# Substitutions in a minibinder against a PhiE125 gp8 family phage protein

The starting design was a helical minibinder of 75 residues, directed at a PhiE125 gp8 family phage protein.

Target sequence: MAVTITQNEIAPDQFPEIAPYPHRHVDDLLPEEAALSHMVIWQRIEQYIAYRFVPRTVVWHVEGEGHWTPPLAPATITAALVWENGGWSETTLPAGPYGYCLPGDGPYKITATVGEEGATVPEDVHEAYRRLHEYFRGVAEQFKADAALRSFDGDDIAPNWTARALQLSGAADLLRPYRRV

Starting design: SEEERRKALKALREIVKEINFDEIKSVSEFAEKLKEKVKERLPEKIIKNGDYLAIEIFLYILLFELKLQNRKSSQ

Backbone model:
Amino acid sequence: MAVTITQNEIAPDQFPEIAPYPHRHVDDLLPEEAALSHMVIWQRIEQYIAYRFVPRTVVWHVEGEGHWTPPLAPATITAALVWENGGWSETTLPAGPYGYCLPGDGPYKITATVGEEGATVPEDVHEAYRRLHEYFRGVAEQFKADAALRSFDGDDIAPNWTARALQLSGAADLLRPYRRV
Amino acid sequence: SEEERRKALKALREIVKEINFDEIKSVSEFAEKLKEKVKERLPEKIIKNGDYLAIEIFLYILLFELKLQNRKSSQ
Repeated sequence: MAVTITQNEIAPDQFPEIAPYPHRHVDDLLPEEAALSHMVIWQRIEQYIAYRFVPRTVVWHVEGEGHWTPPLAPATITAALVWENGGWSETTLPAGPYGYCLPGDGPYKITATVGEEGATVPEDVHEAYRRLHEYFRGVAEQFKADAALRSFDGDDIAPNWTARALQLSGAADLLRPYRRV
Repeated sequence: SEEERRKALKALREIVKEINFDEIKSVSEFAEKLKEKVKERLPEKIIKNGDYLAIEIFLYILLFELKLQNRKSSQ
């Protein structure tokens, strides 16, 4: 059975637009501020799930013979290299019932495009995004009330703020179906 | 003013780019480096009265936490 050893994902420049809750049509954020918030939310979502809704390049290093399923979806393999005779040689990945069936121990260097242009973002993911947006706005307002400078003078910044955001916002329950291919 | 806000946000973005992610091992360390550079490069009036700046600093700290988690997962 083959094992993915490393994953190198090239972050996209843009992420899908998500309509806000209707009661929040009056937004006081500059475009620059909205862009950072948008990026933080999408990067948190993508870290939690295995699906990608915008195309990007991913490179995997894989070792072992047998079945291999790409860890991210949807994946289109664009190149595959196998290490042999002291160097990388082009190869193909034979199809298998669960993705691919690797013919030898490798190692392999597999390049794919993950995500599709114009993909529809599921409504569960839309709602997860909105809940994270609301959560971060609430936390940021509380942080503002405590004064940013005072926060920097101590070590009160809680670890795992991003992990807690998924649980406390309720986004994790909505995203759970998308965690595996 | 909106122009002051845009200048402050630009300065913050440049400060974040200068911080070497690979040398920083904790969110607290990142926050302290960010604090040092902000106090050096931005007027105290902007820091104390710029509500928008606090939100952006918070979001950059969250972004760093995500990068740190990814680095630990890759090891």

The binder's fourth helix formed most of the interface, laying I55, F58, L59, L62, L63 and L66 against a largely hydrophobic surface that included target L36, V40, F136, A140, F143 and W161. On the first helix, R5 and R6 formed salt bridges with target E33 and E32, while K35 on the second helix reached target F152.

All structures and binding outcomes here were predicted from models of the complex, not measured. Each variant was compared with the reference, the best design up to that point.

## E2->K/I24->P/D51->G

Binder E2 lay against target L30, D51 lay against target K144, and loop residue I24 had no stable contact. Predicted binding improved, and this variant became the reference. K2 only grazed target L30, G51 grazed target F143, and P24 stayed off the interface. Removing a negative charge near the acidic stretch around target L30 may have helped, though the substitutions were not tested separately.

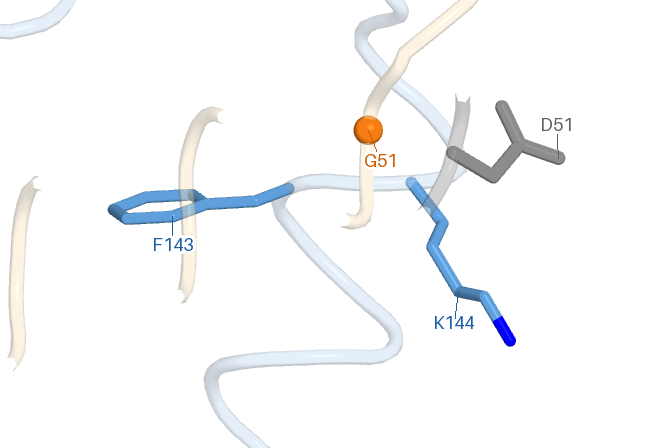
Close-up of D51->G near target F143 and K144, with the old side chain gray, the new one orange and target residues blue. Each close-up shows one of several predicted models, with close polar atoms joined by dashes; the text counts only contacts that most of the models share.

## E32->K/A54->Q

The binder's E32 sat near the like charge of target D153, and A54 rested on target F143. Predicted binding was essentially unchanged, so the reference stood. K32 made no lasting contact, and Q54 only brushed target A147, R150 and F152. Any relief of repulsion may have been offset by the lost packing.

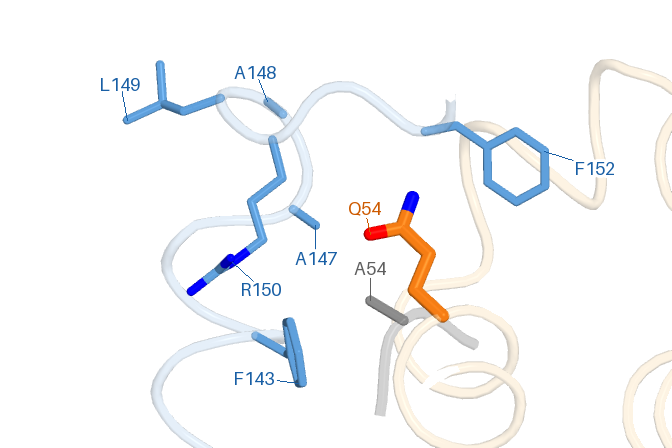
A54->Q with target F143, A147, A148, L149, R150 and F152.

## R5->I/I47->M/S74->G

R5 paired with target E33 and packed on target L30, whereas I47 and S74 touched the target only lightly. The variant reduced predicted binding. I5 lost hold of the target, G74 remained marginal, and M47 gained packing and backbone hydrogen bonding with target A145 and D146. Losing the arginine's salt bridge plausibly outweighed these gains.

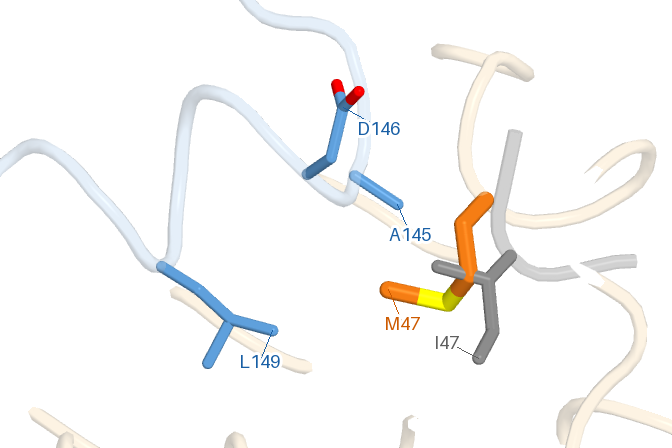
I47->M with target A145, D146 and L149.

## F58->Y/L63->M/E65->N

F58 nestled among target F143, F152 and W161, L63 covered target M39 and V40, and E65 skimmed target P159 and T162. Predicted binding was reduced. Y58 kept its aromatic neighbors, M63 lost target M39, and N65 made only faint contact. A hydroxyl in a hydrophobic site, or looser packing at position 63, could have been responsible.

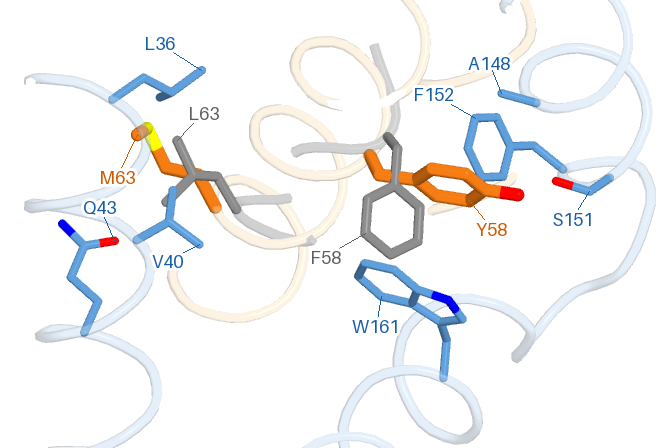
F58->Y and L63->M with target residues including V40, A148, F152 and W161.

## A31->Y/Y60->V

A31 had no consistent target contact, and Y60 packed against target L36. Predicted binding fell sharply. The binder shifted, V60 scarcely reached target L36, and Y31 grazed target F143 and F152. Valine was probably too short to replace the ring, although the added bulk at position 31 may also have displaced the binder.

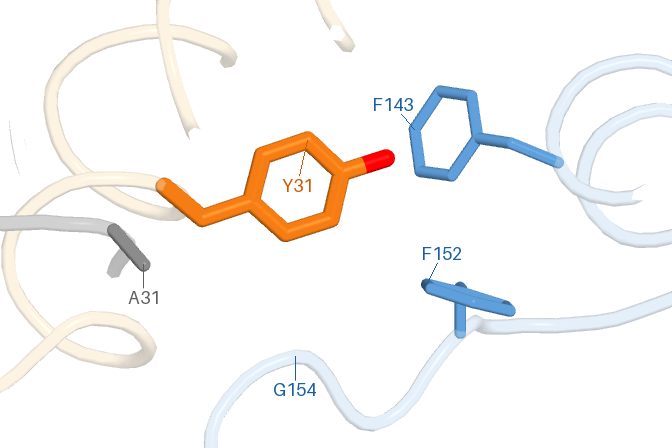
A31->Y with target F143, F152 and G154.

## A54->F/F58->L/L59->W

A54 and F58 shared target F143, F58 also met target F152 and W161, and L59 lay on target L36, S37 and V40. The changes lowered predicted binding. F54 and W59 reached additional residues, including target A148 and I41 respectively, but L58 lost target F143 and F152. Extra bulk nearby apparently did not compensate for the smaller side chain at position 58.

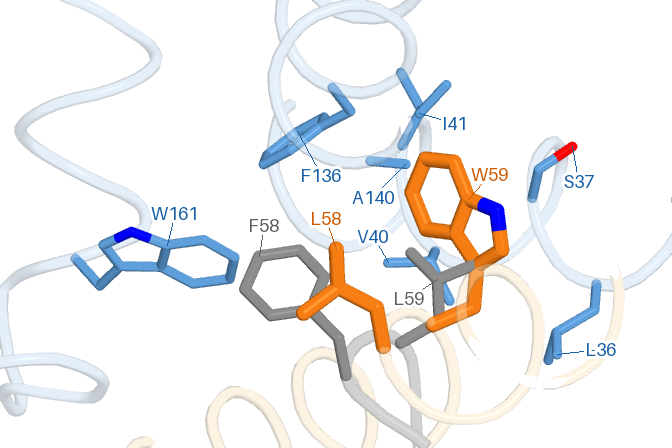
L59->W and F58->L with target L36, S37, V40, I41, F136, A140 and W161.

## K2->D/L9->F/F58->Y

K2 lightly touched target L30, L9 packed on target E33, and F58 occupied its aromatic site. A large reduction in predicted binding followed. D2 packed on target L30 and F9 added target E32, while Y58 left target F143 and F152 for F136 and T162. Tyrosine again may have fitted poorly, and aspartate returned a negative charge to an acidic neighborhood.

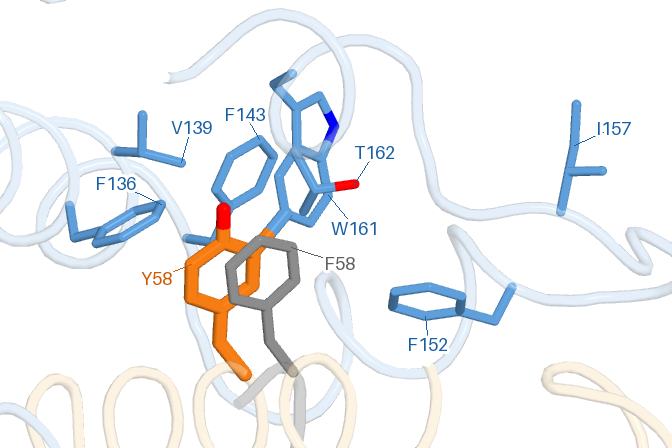
F58->Y with target residues including F136, F143, F152, W161 and T162.

## L42->I/I57->F/I61->L

I57 contacted target L149, I61 contacted target F152, and L42 lay in a loop off the interface. Predicted binding declined. F57 took up target F143 and F152, L61 moved to target I157, and I42 made no contact. Binder F58 lost target F152, suggesting that the new ring competed with existing packing.

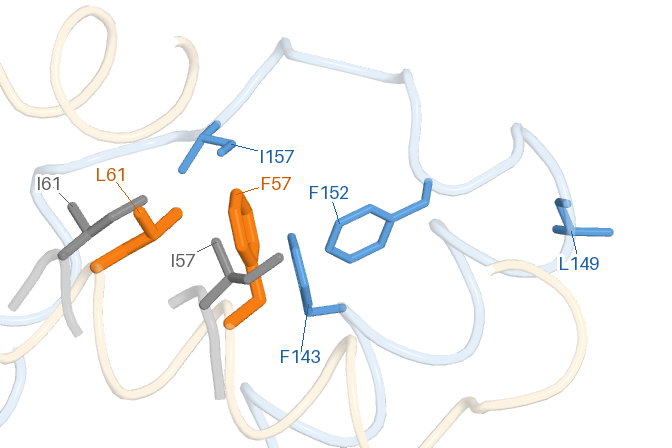
I57->F and I61->L with target F143, L149, F152 and I157.

## K48->L/I61->T

K48 had no persistent contact, while I61 packed on target F152. Predicted binding was again reduced. L48 stayed clear of the target, T61 met target I157, and binder F58 lost target F152. As with leucine, replacing I61 may have disturbed the local fit, and threonine also offered less hydrophobic surface.

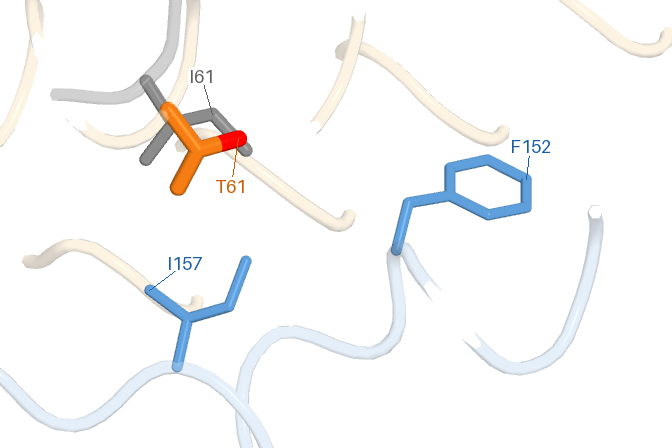
I61->T with target F152 and I157.

## R6->Y/K48->F/G50->K

In the reference, R6 rested on target L30, and neither K48 nor G50 engaged the target. Predicted binding dropped steeply. Y6 hydrogen-bonded to target E32, while F48 and K50 made only glancing contacts. Binder F58 and I61 lost target F152, and L59 lost target V40. Replacing a loop glycine or removing positive charge near the acidic patch might have unsettled the fit.

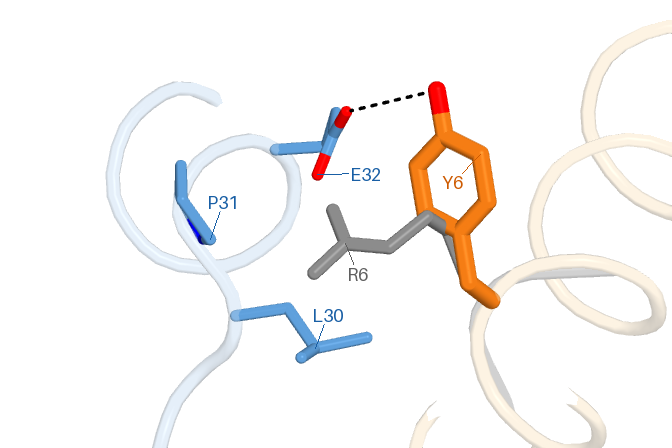
R6->Y with target L30, P31 and E32.

## L9->F/I55->Y/E56->N

L9 and E56 both packed on target E33, with E56 bringing like charges together, and I55 touched target A140. The combination improved predicted binding and became the reference. F9 spread over target E32, E33 and L36. Y55 reached target L29, F136, R137 and A140 and hydrogen-bonded to target S37, while N56 hydrogen-bonded to target E33.

Broader packing and relief of repulsion were both plausible contributors. F9 had also appeared in a much weaker variant, so it did not guarantee a gain.

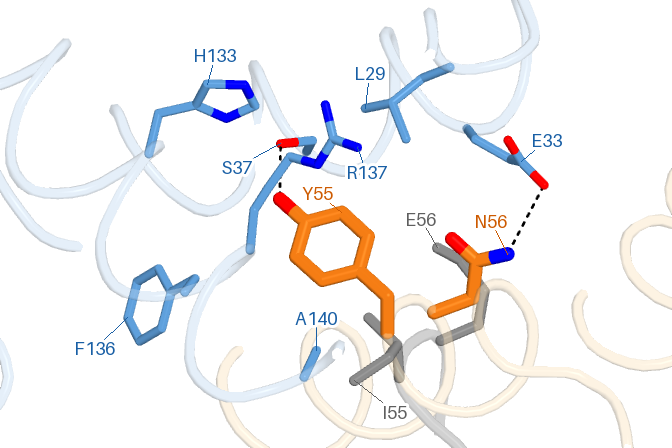
I55->Y and E56->N with target L29, E33, S37, H133, F136, R137 and A140.

## Y60->F/S73->A

Y60 lay against target L36, and S73 had no regular contact. Predicted binding held level, and the reference was retained. F60 preserved the packing and A73 remained uninvolved. Together with the valine variant, this suggested that the ring mattered more than its hydroxyl.

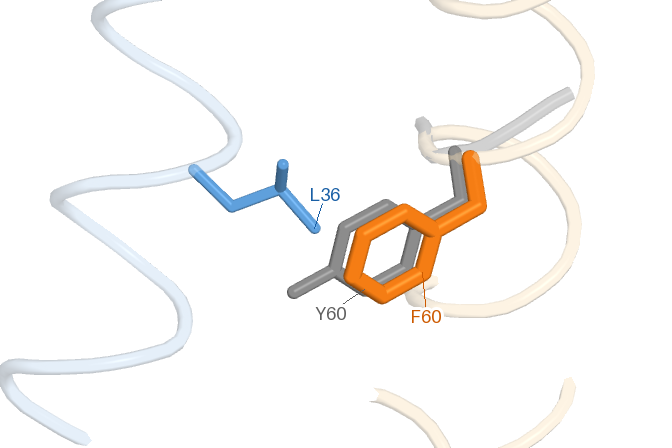
Y60->F with target L36.

## E23->G/Y52->R

E23 sat in a loop without stable target contact, and Y52 packed on target L29. Predicted binding improved, making this the new reference. R52 kept target L29 and added E33, while G23 stayed off the interface. The binder shifted, allowing K35 and Y55 to hydrogen-bond to the target backbone at F152 and F136 respectively. Both substitutions made the binder more positive, which may have suited the acidic surface.

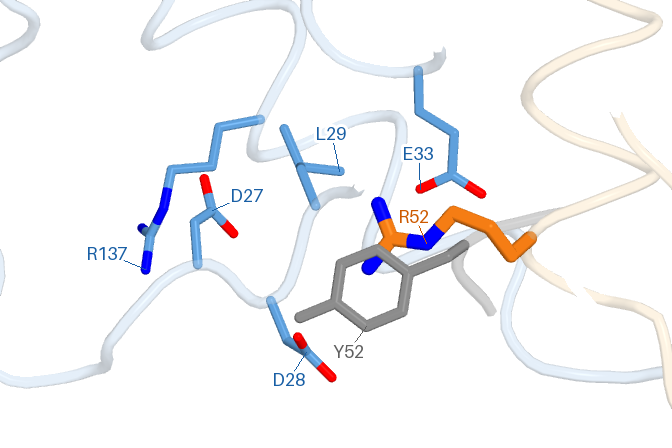
Y52->R with target D27, D28, L29, E33 and R137.

## K2->R/Y55->R/F58->M

K2 touched target L30, Y55 covered target V139, A140 and F143, and F58 met target V139, F143, I157 and W161. There was no clear change in predicted binding, and the reference stayed. In a shifted pose, R2 and R55 formed salt bridges with target D28 and D27 respectively, while M58 kept only target V139 and W161. The new charge pairs may have balanced the lost packing.

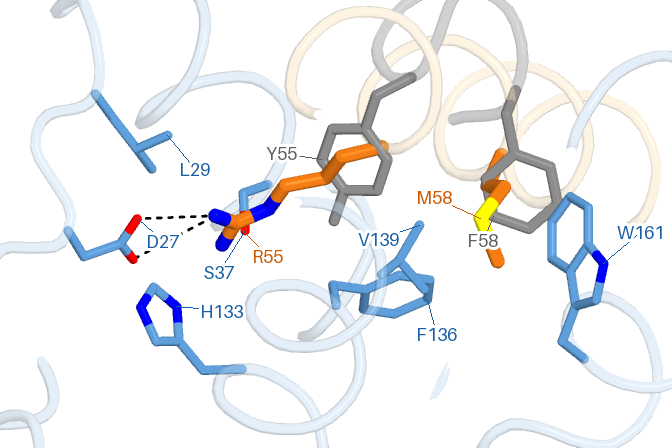
Y55->R and F58->M with target residues including D27, L29, F136, V139 and W161.

## R5->L/R6->I

R5 formed salt bridges with target D28 and E33 and hydrogen-bonded to the D28 backbone, whereas R6 only brushed target L30 and E32. Predicted binding was greatly reduced. I6 packed on target L30, but L5 made no stable contact. As with isoleucine earlier, a hydrophobic side chain at position 5 could not pair with the carboxylates, which probably explained much of the loss.

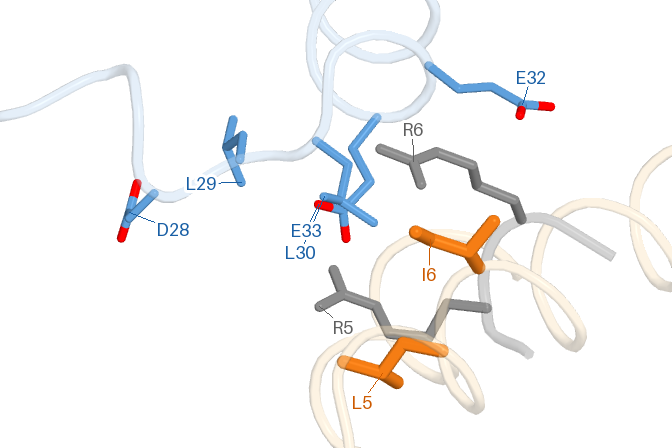
R5->L and R6->I with target D28, L29, L30, E32 and E33.

## L53->Y/L63->F

L53 did not engage the target, and L63 packed on target M39 and V40. This pair cut predicted binding substantially. Y53 made no target contact and F63 added target L36, but binder F58 lost target F143 and E65 lost its hydrogen bond to the target N160 backbone. The larger side chains may have disturbed the seating of the fourth helix.

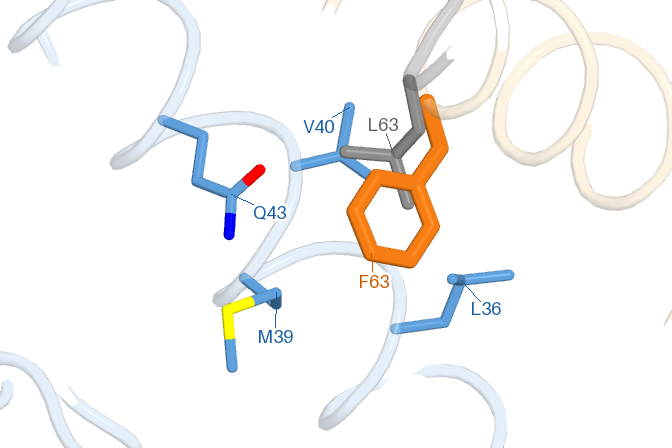
L63->F with target L36, M39, V40 and Q43.

## S28->Q/Y55->I/L59->M

S28 lacked stable contact, Y55 held its packing and its bond to the target F136 backbone, and L59 spanned target L36, S37, V40 and F136. Predicted binding was reduced. I55 retained only target A140, M59 lost target S37, and Q28 grazed target I157. Isoleucine probably lacked the reach that tyrosine and arginine had offered at position 55.

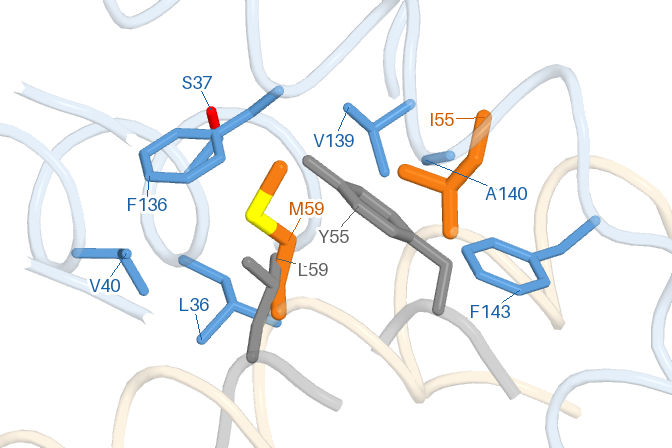
L59->M and Y55->I with target L36, S37, V40, F136, V139, A140 and F143.

## What the predictions favor

The best design carried E2->K/L9->F/E23->G/I24->P/D51->G/Y52->R/I55->Y/E56->N. Its predicted binding was greatly improved over the start, and its interface was modelled with confidence.

Final design: SKEERRKAFKALREIVKEINFDGPKSVSEFAEKLKEKVKERLPEKIIKNGGRLAYNIFLYILLFELKLQNRKSSQ

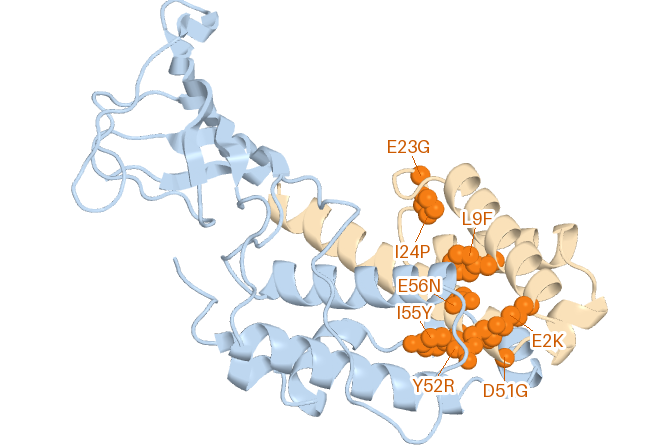
The final complex, with the target pale blue, the binder pale orange and side chains that differ from the start as orange spheres.

The predictions favored a closely fitted hydrophobic face on the binder's fourth helix. This meant phenylalanine at 58 against target F143 and W161, leucines at 59, 62 and 63 around target V40, isoleucines at 57 and 61, and an aromatic ring at 60 over target L36. Position 55 suited a long side chain capable of polar contacts, such as tyrosine. L66, E65 and Q69 extended the interface toward target Q47 and N160.

Near acidic target D28, E32 and E33, the predictions favored arginine at binder position 5, positive side chains at 2 and 52, and neutral asparagine at 56, with F9 packing alongside. They argued against hydrophobic replacements for R5, tyrosine at 58, valine at 60 and added bulk at 59 or 63. Because every variant combined substitutions, these preferences remain inferences about individual positions.